The target is a DUF4142 domain-containing protein from Candidatus Kryptonia.

Target sequence: MKHLKKRIILFLLLPSILLSQSLKDYFDEFEGYCRNVRGYAGALIAEVRRENIVIPDVAKIYAEKVGNSLKDAKQSYEKIKKSLKKGQFELVKGNIAYLDDYCKRAELHYKNLIDEINKSNPKPERVKEFSTAIYNEFKRASNEARLIKEKLGIK

Starting minibinder sequence: SEPERLAAAVKGAEGDPEEYTRLALEIPEKLVAAYKNGDRTAYQRYLEILSSVPDVLGRAYLKEFEQ

Co-folded model of the target and the binder:
């Protein structure tokens, strides 16, 4: 009887531990993808700054990698939101609203970046402006994710 | 050739984050130099190499950008 109760208690605790690890993993994924977004946006900023021209093929490669990373970040962020319990969501709903807005603004800037890069004579200052905006929005998104983790007690 | 040396080095650096980071910083320099020199063959090969790097290499570019 004592051994059966121990086994039942262990089984009840194990799913809770796995759920906590899943949410932590989704945050780790999201924060990693945020670094990818900022990294390739930063690479594009640095390229345009160094050359003071837009090299179309290079800009398109960096922008494609920014776009792939934005997509991956969005997928991880949706996993985070789906994994929040009702009480957890209520605690962080203000932070979620900010994070939603940062992601939405980054997507708008990305559209503008792509539109500029695809022009016959892309302007270096506009490419730098939109890439910088993407970089800054995802710096804010990464910081907001950290604040959410702190409120939820995720290490 | 220099592009083929770089391509082989990138392939050989799989699983070595420090070497990957060093090569990531080298690709843009070689690409721009080929562009400015009018070396279309090298330019195209460097573009292929840059396009082939994994998305996670963005973290190496982030580290360099924020220094």
């Amino acid at each position: 009887m004592k051994h059966l109760k121990k086994r039942i208690i262990l089984f009840l605790l194990l799913p809770s531990i796995l759920l906590s690890q899943s949410l932590k993993d989704y945050f780790d994924e999201f924060e990693g993808y945020c670094r990818n977004v900022r990294g390739y946006a930063g690479a594009l900023i640095a390229e345009v700054r160094r050359e003071n021209i837009v090299i179309p093929d290079v800009a398109k490669i960096y922008a494609e990698k920014v776009g792939n990373s934005l997509k991956d970040a969005k997928q991880s962020y949706e996993k985070i939101k789906k994994s929040l319990k009702k009480g957890q969501f209520e605690l962080v709903k203000g932070n979620i609203a900010y994070l939603d807005d940062y992601c939405k603004r980054a997507e708008l800037h990305y559209k503008n970046l792509i539109d500029e890069i695809n022009k016959s004579n892309p302007k270096p200052e506009r490419v730098k402006e939109f890439s910088t905006a993407i970089y800054n929005e995802f710096k804010r998104a990464s910081n907001e994710a950290r604040l959410i983790k702190e409120k939820l007690g995720i290490k | 050739s220099e592009p083929e040396r770089l391509a082989a080095a990138v392939k050989g650096a799989e699983g070595d984050p420090e070497e990957y980071t060093r090569l990531a910083l080298e690709i843009p320099e070689k690409l721009v130099a080929a562009y400015k020199n009018g070396d279309r063959t090298a330019y195209q090969r460097y573009l292929e190499i840059l396009s082939s790097v994994p998305d996670v290499l963005g973290r190496a570019y982030l580290k360099e950008f924020e220094q």

All structures here are computed rather than measured, so every effect on binding is a prediction.

## Step 1

Would lysine in place of Leu47, valine in place of Leu62 and aspartate in place of Glu66 strengthen the binder's grip? On the target, the first leucine touches Asp57, Val58 and Ile61, the second touches Arg35, Arg38 and Gly39, and the glutamate bonds with Arg38 and Tyr135.

No, the predicted grip weakens sharply, leaving no reliable pose. Lysine's charge may suit the largely nonpolar patch poorly. The starting design remains the template for further replacements.

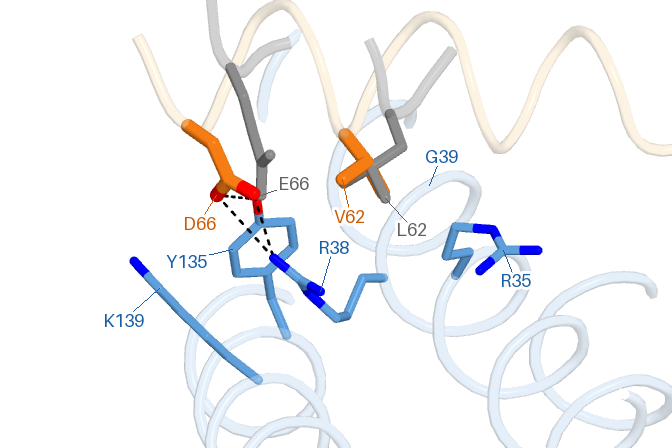
Valine at binder position 62 and aspartate at 66 near target Arg35, Arg38 and Tyr135, with old side chains gray, new ones orange and target residues blue. Here and below, any dashes link polar atoms that lie close in one sampled model; the description keeps to bonds found in a majority of the models.

## Step 2

Would serine in place of Tyr43, valine in place of Pro54 and histidine in place of Val56 give a better binder? The tyrosine contacts target Ile55 and Asp57, the proline's backbone hydrogen-bonds to target Tyr40, and Val56 grazes target Asn36.

Yes, a better binder is predicted, and it becomes the template. Val54 nestles against target Ile61, Tyr62 and Lys65, while Ser43 and His56 make no lasting contact. Two backbone hydrogen bonds to target Lys65 disappear, but the binder's second helix gains contact with target Arg50 and Ile53. The added packing may explain the gain.

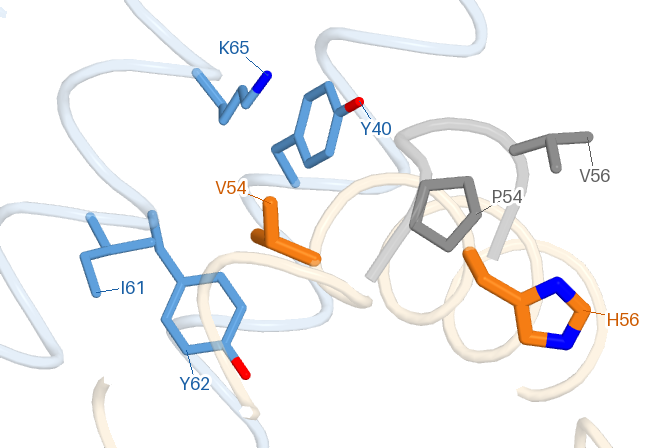
Valine at 54 and histidine at 56 with target Tyr40, Ile61, Tyr62 and Lys65, the old binder overlaid on the new pose.

## Step 3

What do aspartate in place of Glu29, isoleucine in place of Val54 and methionine in place of Tyr61 do to affinity? Glu29 grazes target Arg50, and Val54 holds its new patch. Tyr61 covers target Gly42, Ala43 and Ala46 and hydrogen-bonds to Arg50.

They greatly lower predicted affinity, and the pose is uncertain. A flat ring probably covers those small residues better than methionine does.

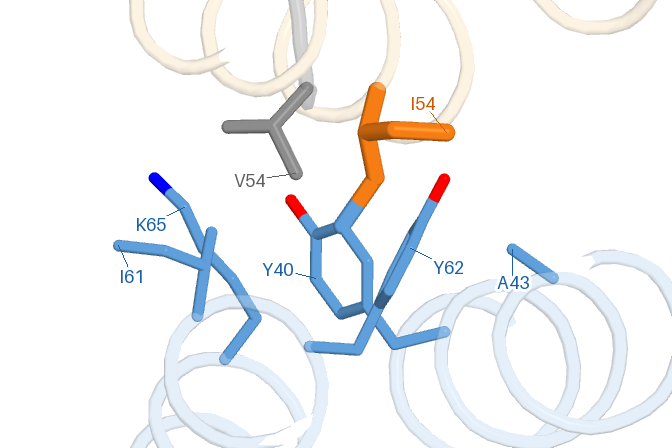
Isoleucine at 54 near target Tyr40, Ile61, Tyr62 and Lys65.

## Step 4

What is the binding outcome of alanine in place of Val54 and valine in place of Leu62? Val54 meets target Ile61, Tyr62 and Lys65; Leu62 meets target Arg35, Arg38 and Gly39.

A predicted reduction. Of these partners, Ala54 keeps only Lys65 and Val62 loses Arg35, suggesting that the shorter side chains lack reach.

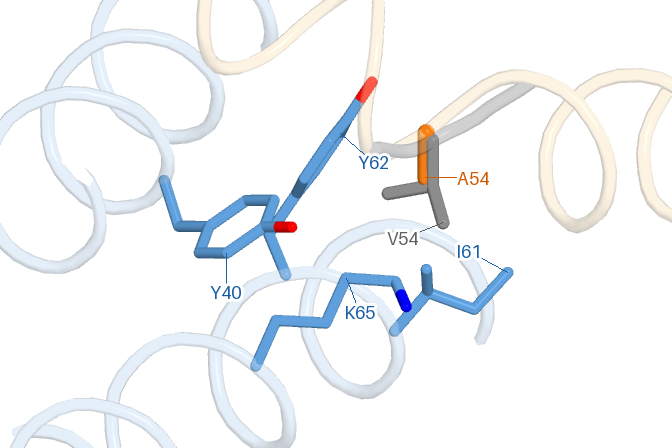
Alanine at 54 with target Ile61, Tyr62 and Lys65.

## Step 5

Would tyrosine in place of Leu47, arginine in place of Leu57 and alanine in place of Glu66 tighten the grip? Leu47 rests by target Val58, Leu57 brushes target Tyr62, and Glu66 forms a salt bridge with target Arg38.

No, the modelled grip is far weaker, with no dependable placement. Alanine cannot form that bridge, and tyrosine may crowd the leucine's site.

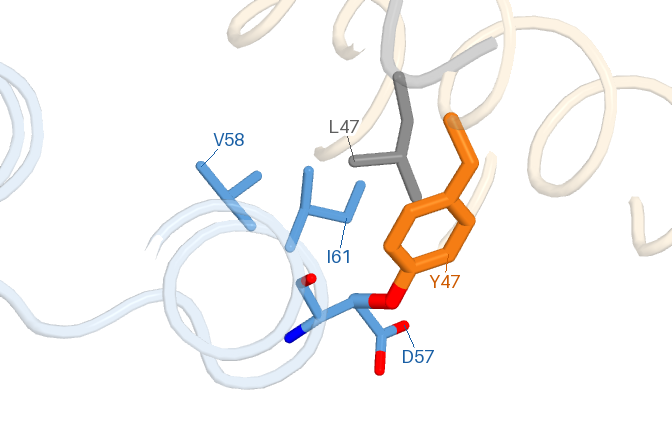
Tyrosine at 47 near target Asp57, Val58 and Ile61.

## Step 6

Would ordering lysine in place of Glu29 and phenylalanine in place of Leu47 yield a better binder? Glu29 skims target Arg50; Leu47 lies against target Asp57, Val58 and Ile61.

No, a much worse one is predicted, its contacts unresolved. Lysine may repel the arginine, or the ring may fit badly.

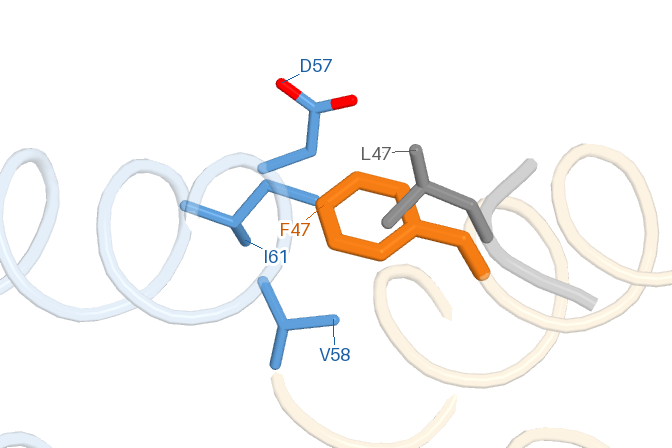
Phenylalanine at 47, overlaid on the earlier pose, with target Asp57, Val58 and Ile61.

## Step 7

How do tyrosine in place of Val32 and valine in place of Asp55 affect affinity? Val32 touches target Arg50, Glu51 and Ile55. Asp55 hydrogen-bonds to target Tyr40 and pairs with the charge of Lys65.

Computed affinity falls steeply, and no clear pose emerges. Extra bulk at 32 or lost polar bonds at 55 could be responsible.

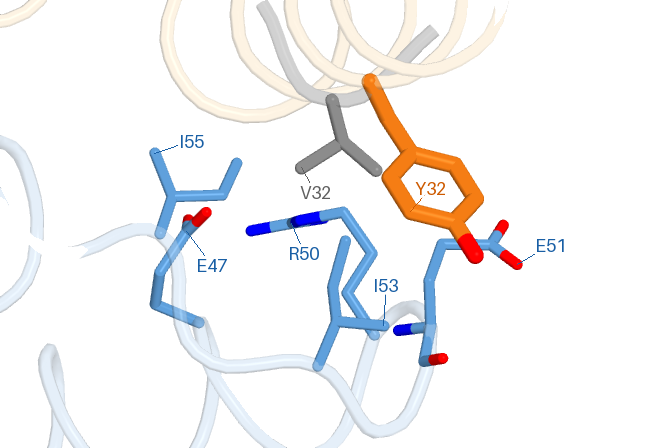
Tyrosine at 32, overlaid on the earlier pose, with target Arg50, Glu51 and Ile55.

## Step 8

What comes of tyrosine in place of Pro28 and valine in place of Tyr35? Pro28 just reaches target Glu47, Arg50 and Tyr62, while Tyr35 leans on target Ile53 and Ile55.

A large predicted reduction in binding, without a trustworthy structure. Valine may be too short to cover those loop isoleucines.

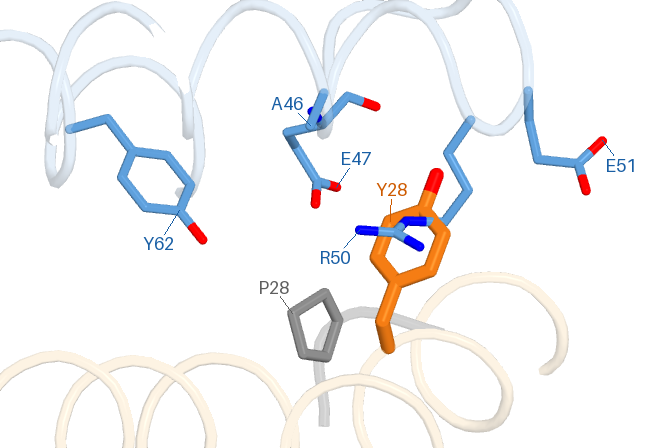
Tyrosine at 28, overlaid on the earlier pose, with target Glu47, Arg50 and Tyr62.

## Step 9

Would glutamate in place of Asp55 and phenylalanine in place of Tyr61 strengthen binding? Asp55 bonds with target Tyr40 and Lys65, and Tyr61 with target Arg50.

No, predicted binding is far weaker and the arrangement unclear. Both replacements are conservative, but a longer acid and a missing hydroxyl could each break a hydrogen bond.

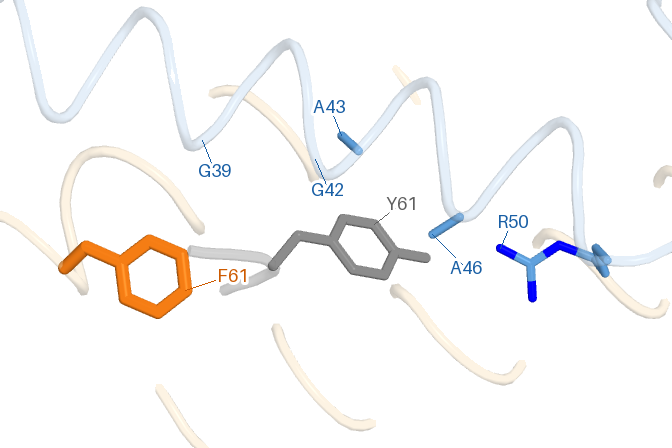
Phenylalanine at 61, overlaid on the earlier pose, with target Ala43, Ala46 and Arg50.

## Step 10

Would phenylalanine in place of Pro28 and alanine in place of Val54 make a better binder? Pro28 lightly touches target Glu47, Arg50 and Tyr62; Val54 presses on target Ile61, Tyr62 and Lys65.

No, the prediction is much worse, with no settled pose. Alanine probably gives up packing, as in step 4, and the ring may add crowding.

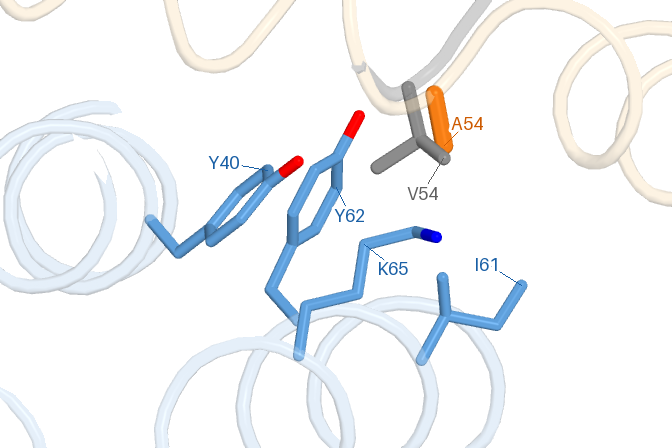
Alanine at 54 near target Tyr40, Ile61, Tyr62 and Lys65.

## Step 11

What do valine in place of Pro28 and asparagine in place of Asp55 do to affinity? Pro28 sits at the fringe by target Arg50, and Asp55 engages target Tyr40 and Lys65.

Expected affinity drops heavily. No reliable contacts are available to explain why.

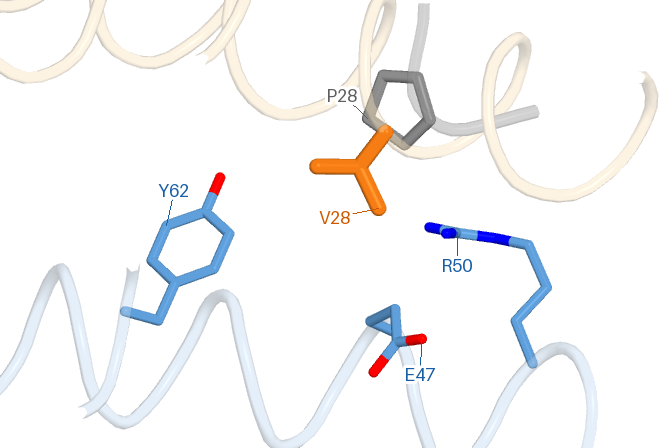
Valine at 28 near target Glu47, Arg50 and Tyr62.

## Step 12

What is the outcome of glutamine in place of Tyr20 and arginine in place of Gly58? Tyr20 has no regular target partner, and Gly58 scarcely meets target Gly39 and Tyr40.

A predicted improvement, so both join the template. Arg58 hydrogen-bonds to target Asn36 and lies across it, Gly39 and Tyr40, while Gln20 stays unengaged. Arginine plausibly fills space that glycine leaves empty, outweighing the loss of Val54's contact with target Ile61 and Asp55's salt bridge.

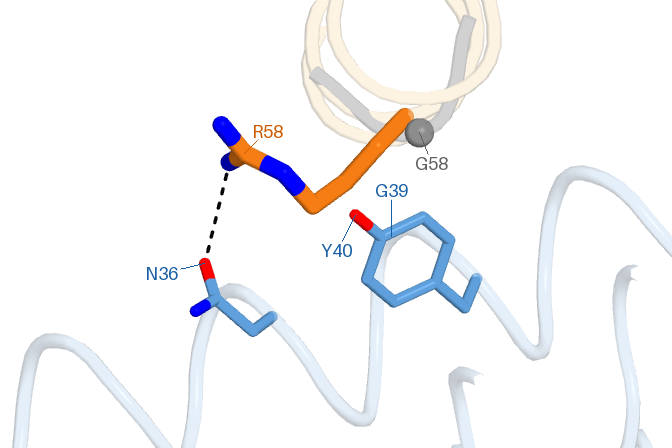
Arginine at 58 with target Asn36, Gly39 and Tyr40.

## Step 13

Would tryptophan in place of Leu50 and methionine in place of Asp55 firm up the grip? Leu50 touches target Val58 and Tyr62, and Asp55 still hydrogen-bonds to target Tyr40.

No, the computed grip is much weaker and the placement doubtful. Tryptophan may be too large, and methionine is a poor hydrogen-bond partner.

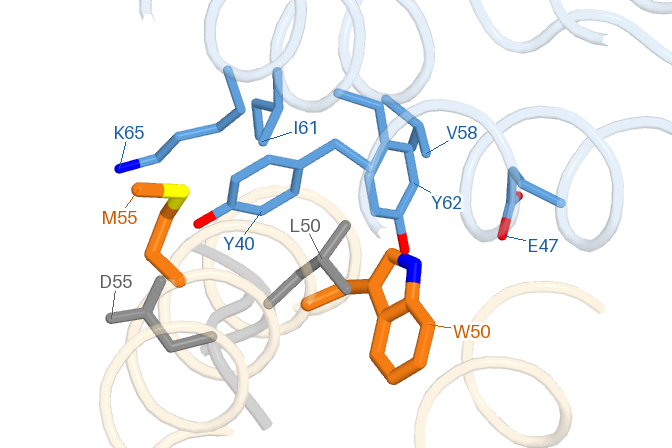
Tryptophan at 50 and methionine at 55, overlaid on the earlier pose, with target Tyr40, Val58 and Tyr62.

## Step 14

Would ordering phenylalanine in place of Leu47 and glutamine in place of Glu66 give a better binder? Leu47 meets target Asp57, Val58 and Ile61; Glu66 holds target Arg38 and Tyr135.

No, a far worse binder is expected, with no convincing pose. A ring at 47 again accompanies a loss, and neutral glutamine cannot form a salt bridge.

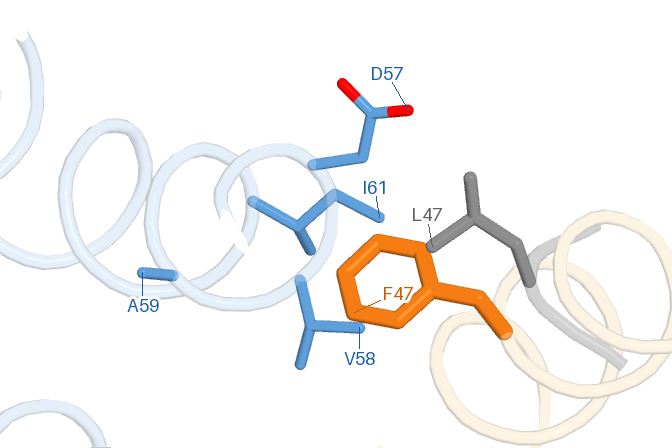
Phenylalanine at 47, overlaid on the earlier pose, near target Asp57, Val58 and Ile61.

## Step 15

How does affinity respond to glutamine in place of Leu31, alanine in place of Lys36 and aspartate in place of Glu66? Leu31 touches target Val58, while Lys36 and Glu66 form salt bridges with target Glu51 and Arg38, respectively.

Predicted affinity plunges, and the pose is unresolved. The binder's second helix probably loses both a nonpolar contact and a charge pair.

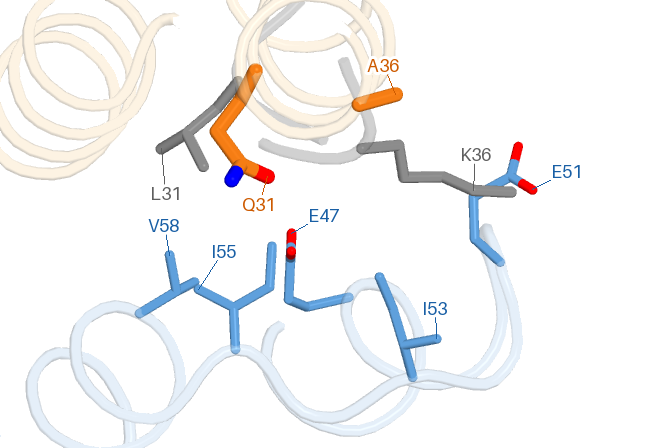
Glutamine at 31 and alanine at 36, overlaid on the earlier pose, with target Glu51, Ile53 and Val58.

## Step 16

What follows from glutamine in place of Leu50, isoleucine in place of Tyr61 and arginine in place of Leu62? Leu50 contacts target Val58 and Tyr62, while Tyr61 and Leu62 line the target helix from Arg35 to Arg50.

A large reduction in modelled binding, with uncertain contacts. Packing likely suffers, and Arg62 would bring positive charge beside target Arg35 and Arg38.

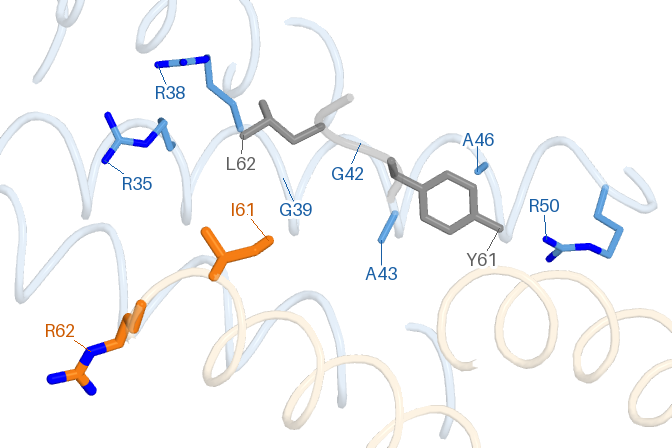
Isoleucine at 61 and arginine at 62, overlaid on the earlier pose, with target Arg35, Arg38, Ala43 and Arg50.

## Step 17

Would alanine in place of Val54, proline in place of Arg58 and aspartate in place of Glu66 strengthen the hold? Val54 touches target Tyr40 and Lys65, Arg58 bonds to target Asn36, and Glu66 to target Arg38 and Tyr135.

No, the predicted hold weakens greatly. Asp66 keeps the salt bridge, but Ala54 only grazes the target, Pro58 loses Asn36, and Tyr61 loses its bond to target Arg50. Proline may also distort the binder's third helix.

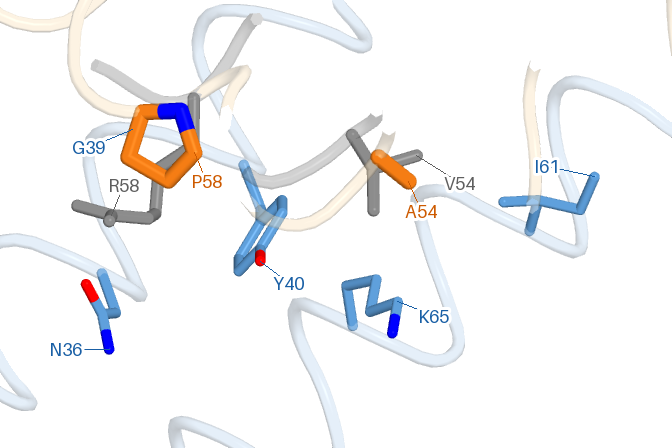
Proline at 58 and alanine at 54 with target Asn36, Tyr40 and Lys65.

## Step 18

Would aspartate in place of Leu57 and methionine in place of Leu62 produce a better binder? Leu57 brushes target Tyr62; Leu62 rests on target Arg35, Arg38 and Gly39.

No, it is predicted to be much worse and cannot be placed reliably. Burying a charge near the target's tyrosine ring could be costly.

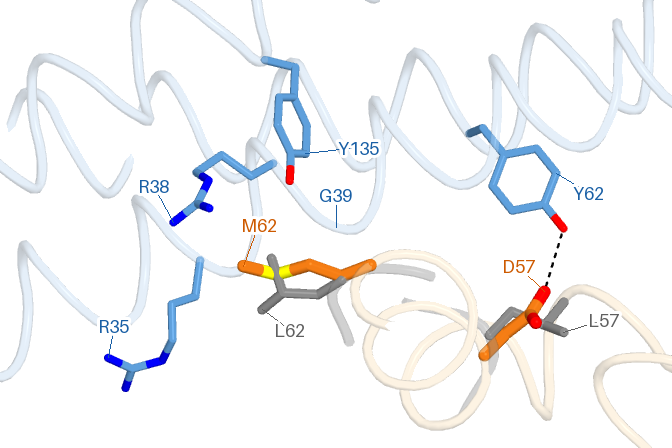
Methionine at 62 and aspartate at 57 with target Arg35, Arg38 and Tyr62.

## Step 19

What do tyrosine in place of Ser43 and aspartate in place of Glu66 do to affinity? Ser43 has no stable target contact, while Glu66 pairs with target Arg38 and both touches and hydrogen-bonds to Tyr135.

They raise predicted affinity, and both are kept. The restored Tyr43 meets target Ile55, though Leu50 loses target Val58. Asp66 retains the salt bridge and hydrogen bond, and both it and binder Phe65 gain backbone hydrogen bonds to target Tyr135. Either replacement could drive the gain. The earlier losses involving Asp66 may therefore stem from its accompanying replacements.

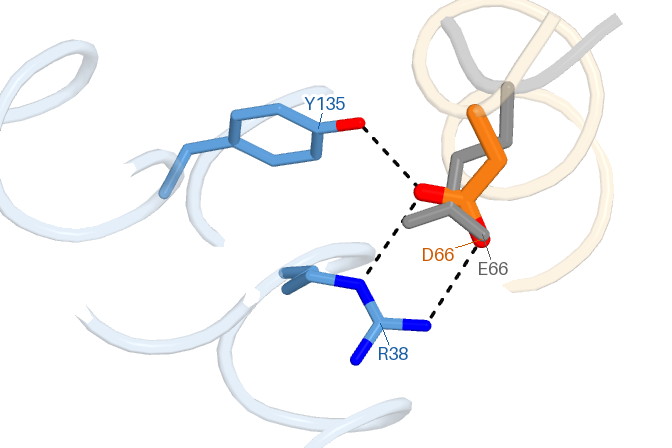
Aspartate at 66 with target Arg38 and Tyr135.

## What the predictions favor

The best design comes from step 19 and is predicted to bind far better than the start. It carries Gln20, Val54, His56, Arg58 and Asp66.

Final sequence: SEPERLAAAVKGAEGDPEEQTRLALEIPEKLVAAYKNGDRTAYQRYLEILSSVVDHLRRAYLKEFDQ

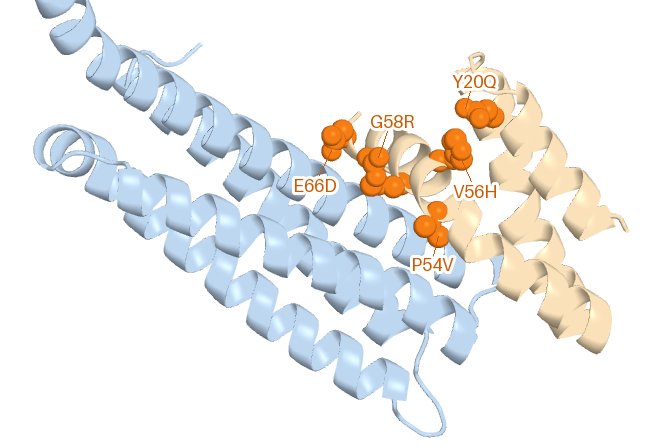
The whole final complex, with the target pale blue, the binder pale orange and side chains that differ from the start as orange spheres.

Because replacements always come in groups, preferences at single positions are inferences. The predictions favor nonpolar cover for target Ile53, Ile55, Val58, Ile61 and Tyr62, supplied by binder leucines at 31, 47, 50 and 57, tyrosines at 35 and 43, and valine at 54. Along the target helix from Arg35 to Glu51, they favor the binder's long Arg58, aromatic Tyr61 and Phe65, and aliphatic Val32 and Leu62. Binder Lys36, Asp55 and an acid at 66 add polar links to target Glu51, Tyr40 and Arg38, respectively.

The predictions disfavor designs with rings at binder positions 28, 32, 47 or 50, alanine at 54, proline at 58, charges replacing interface leucines, a neutral residue at 66, or any of the tested replacements of Asp55 and Tyr61.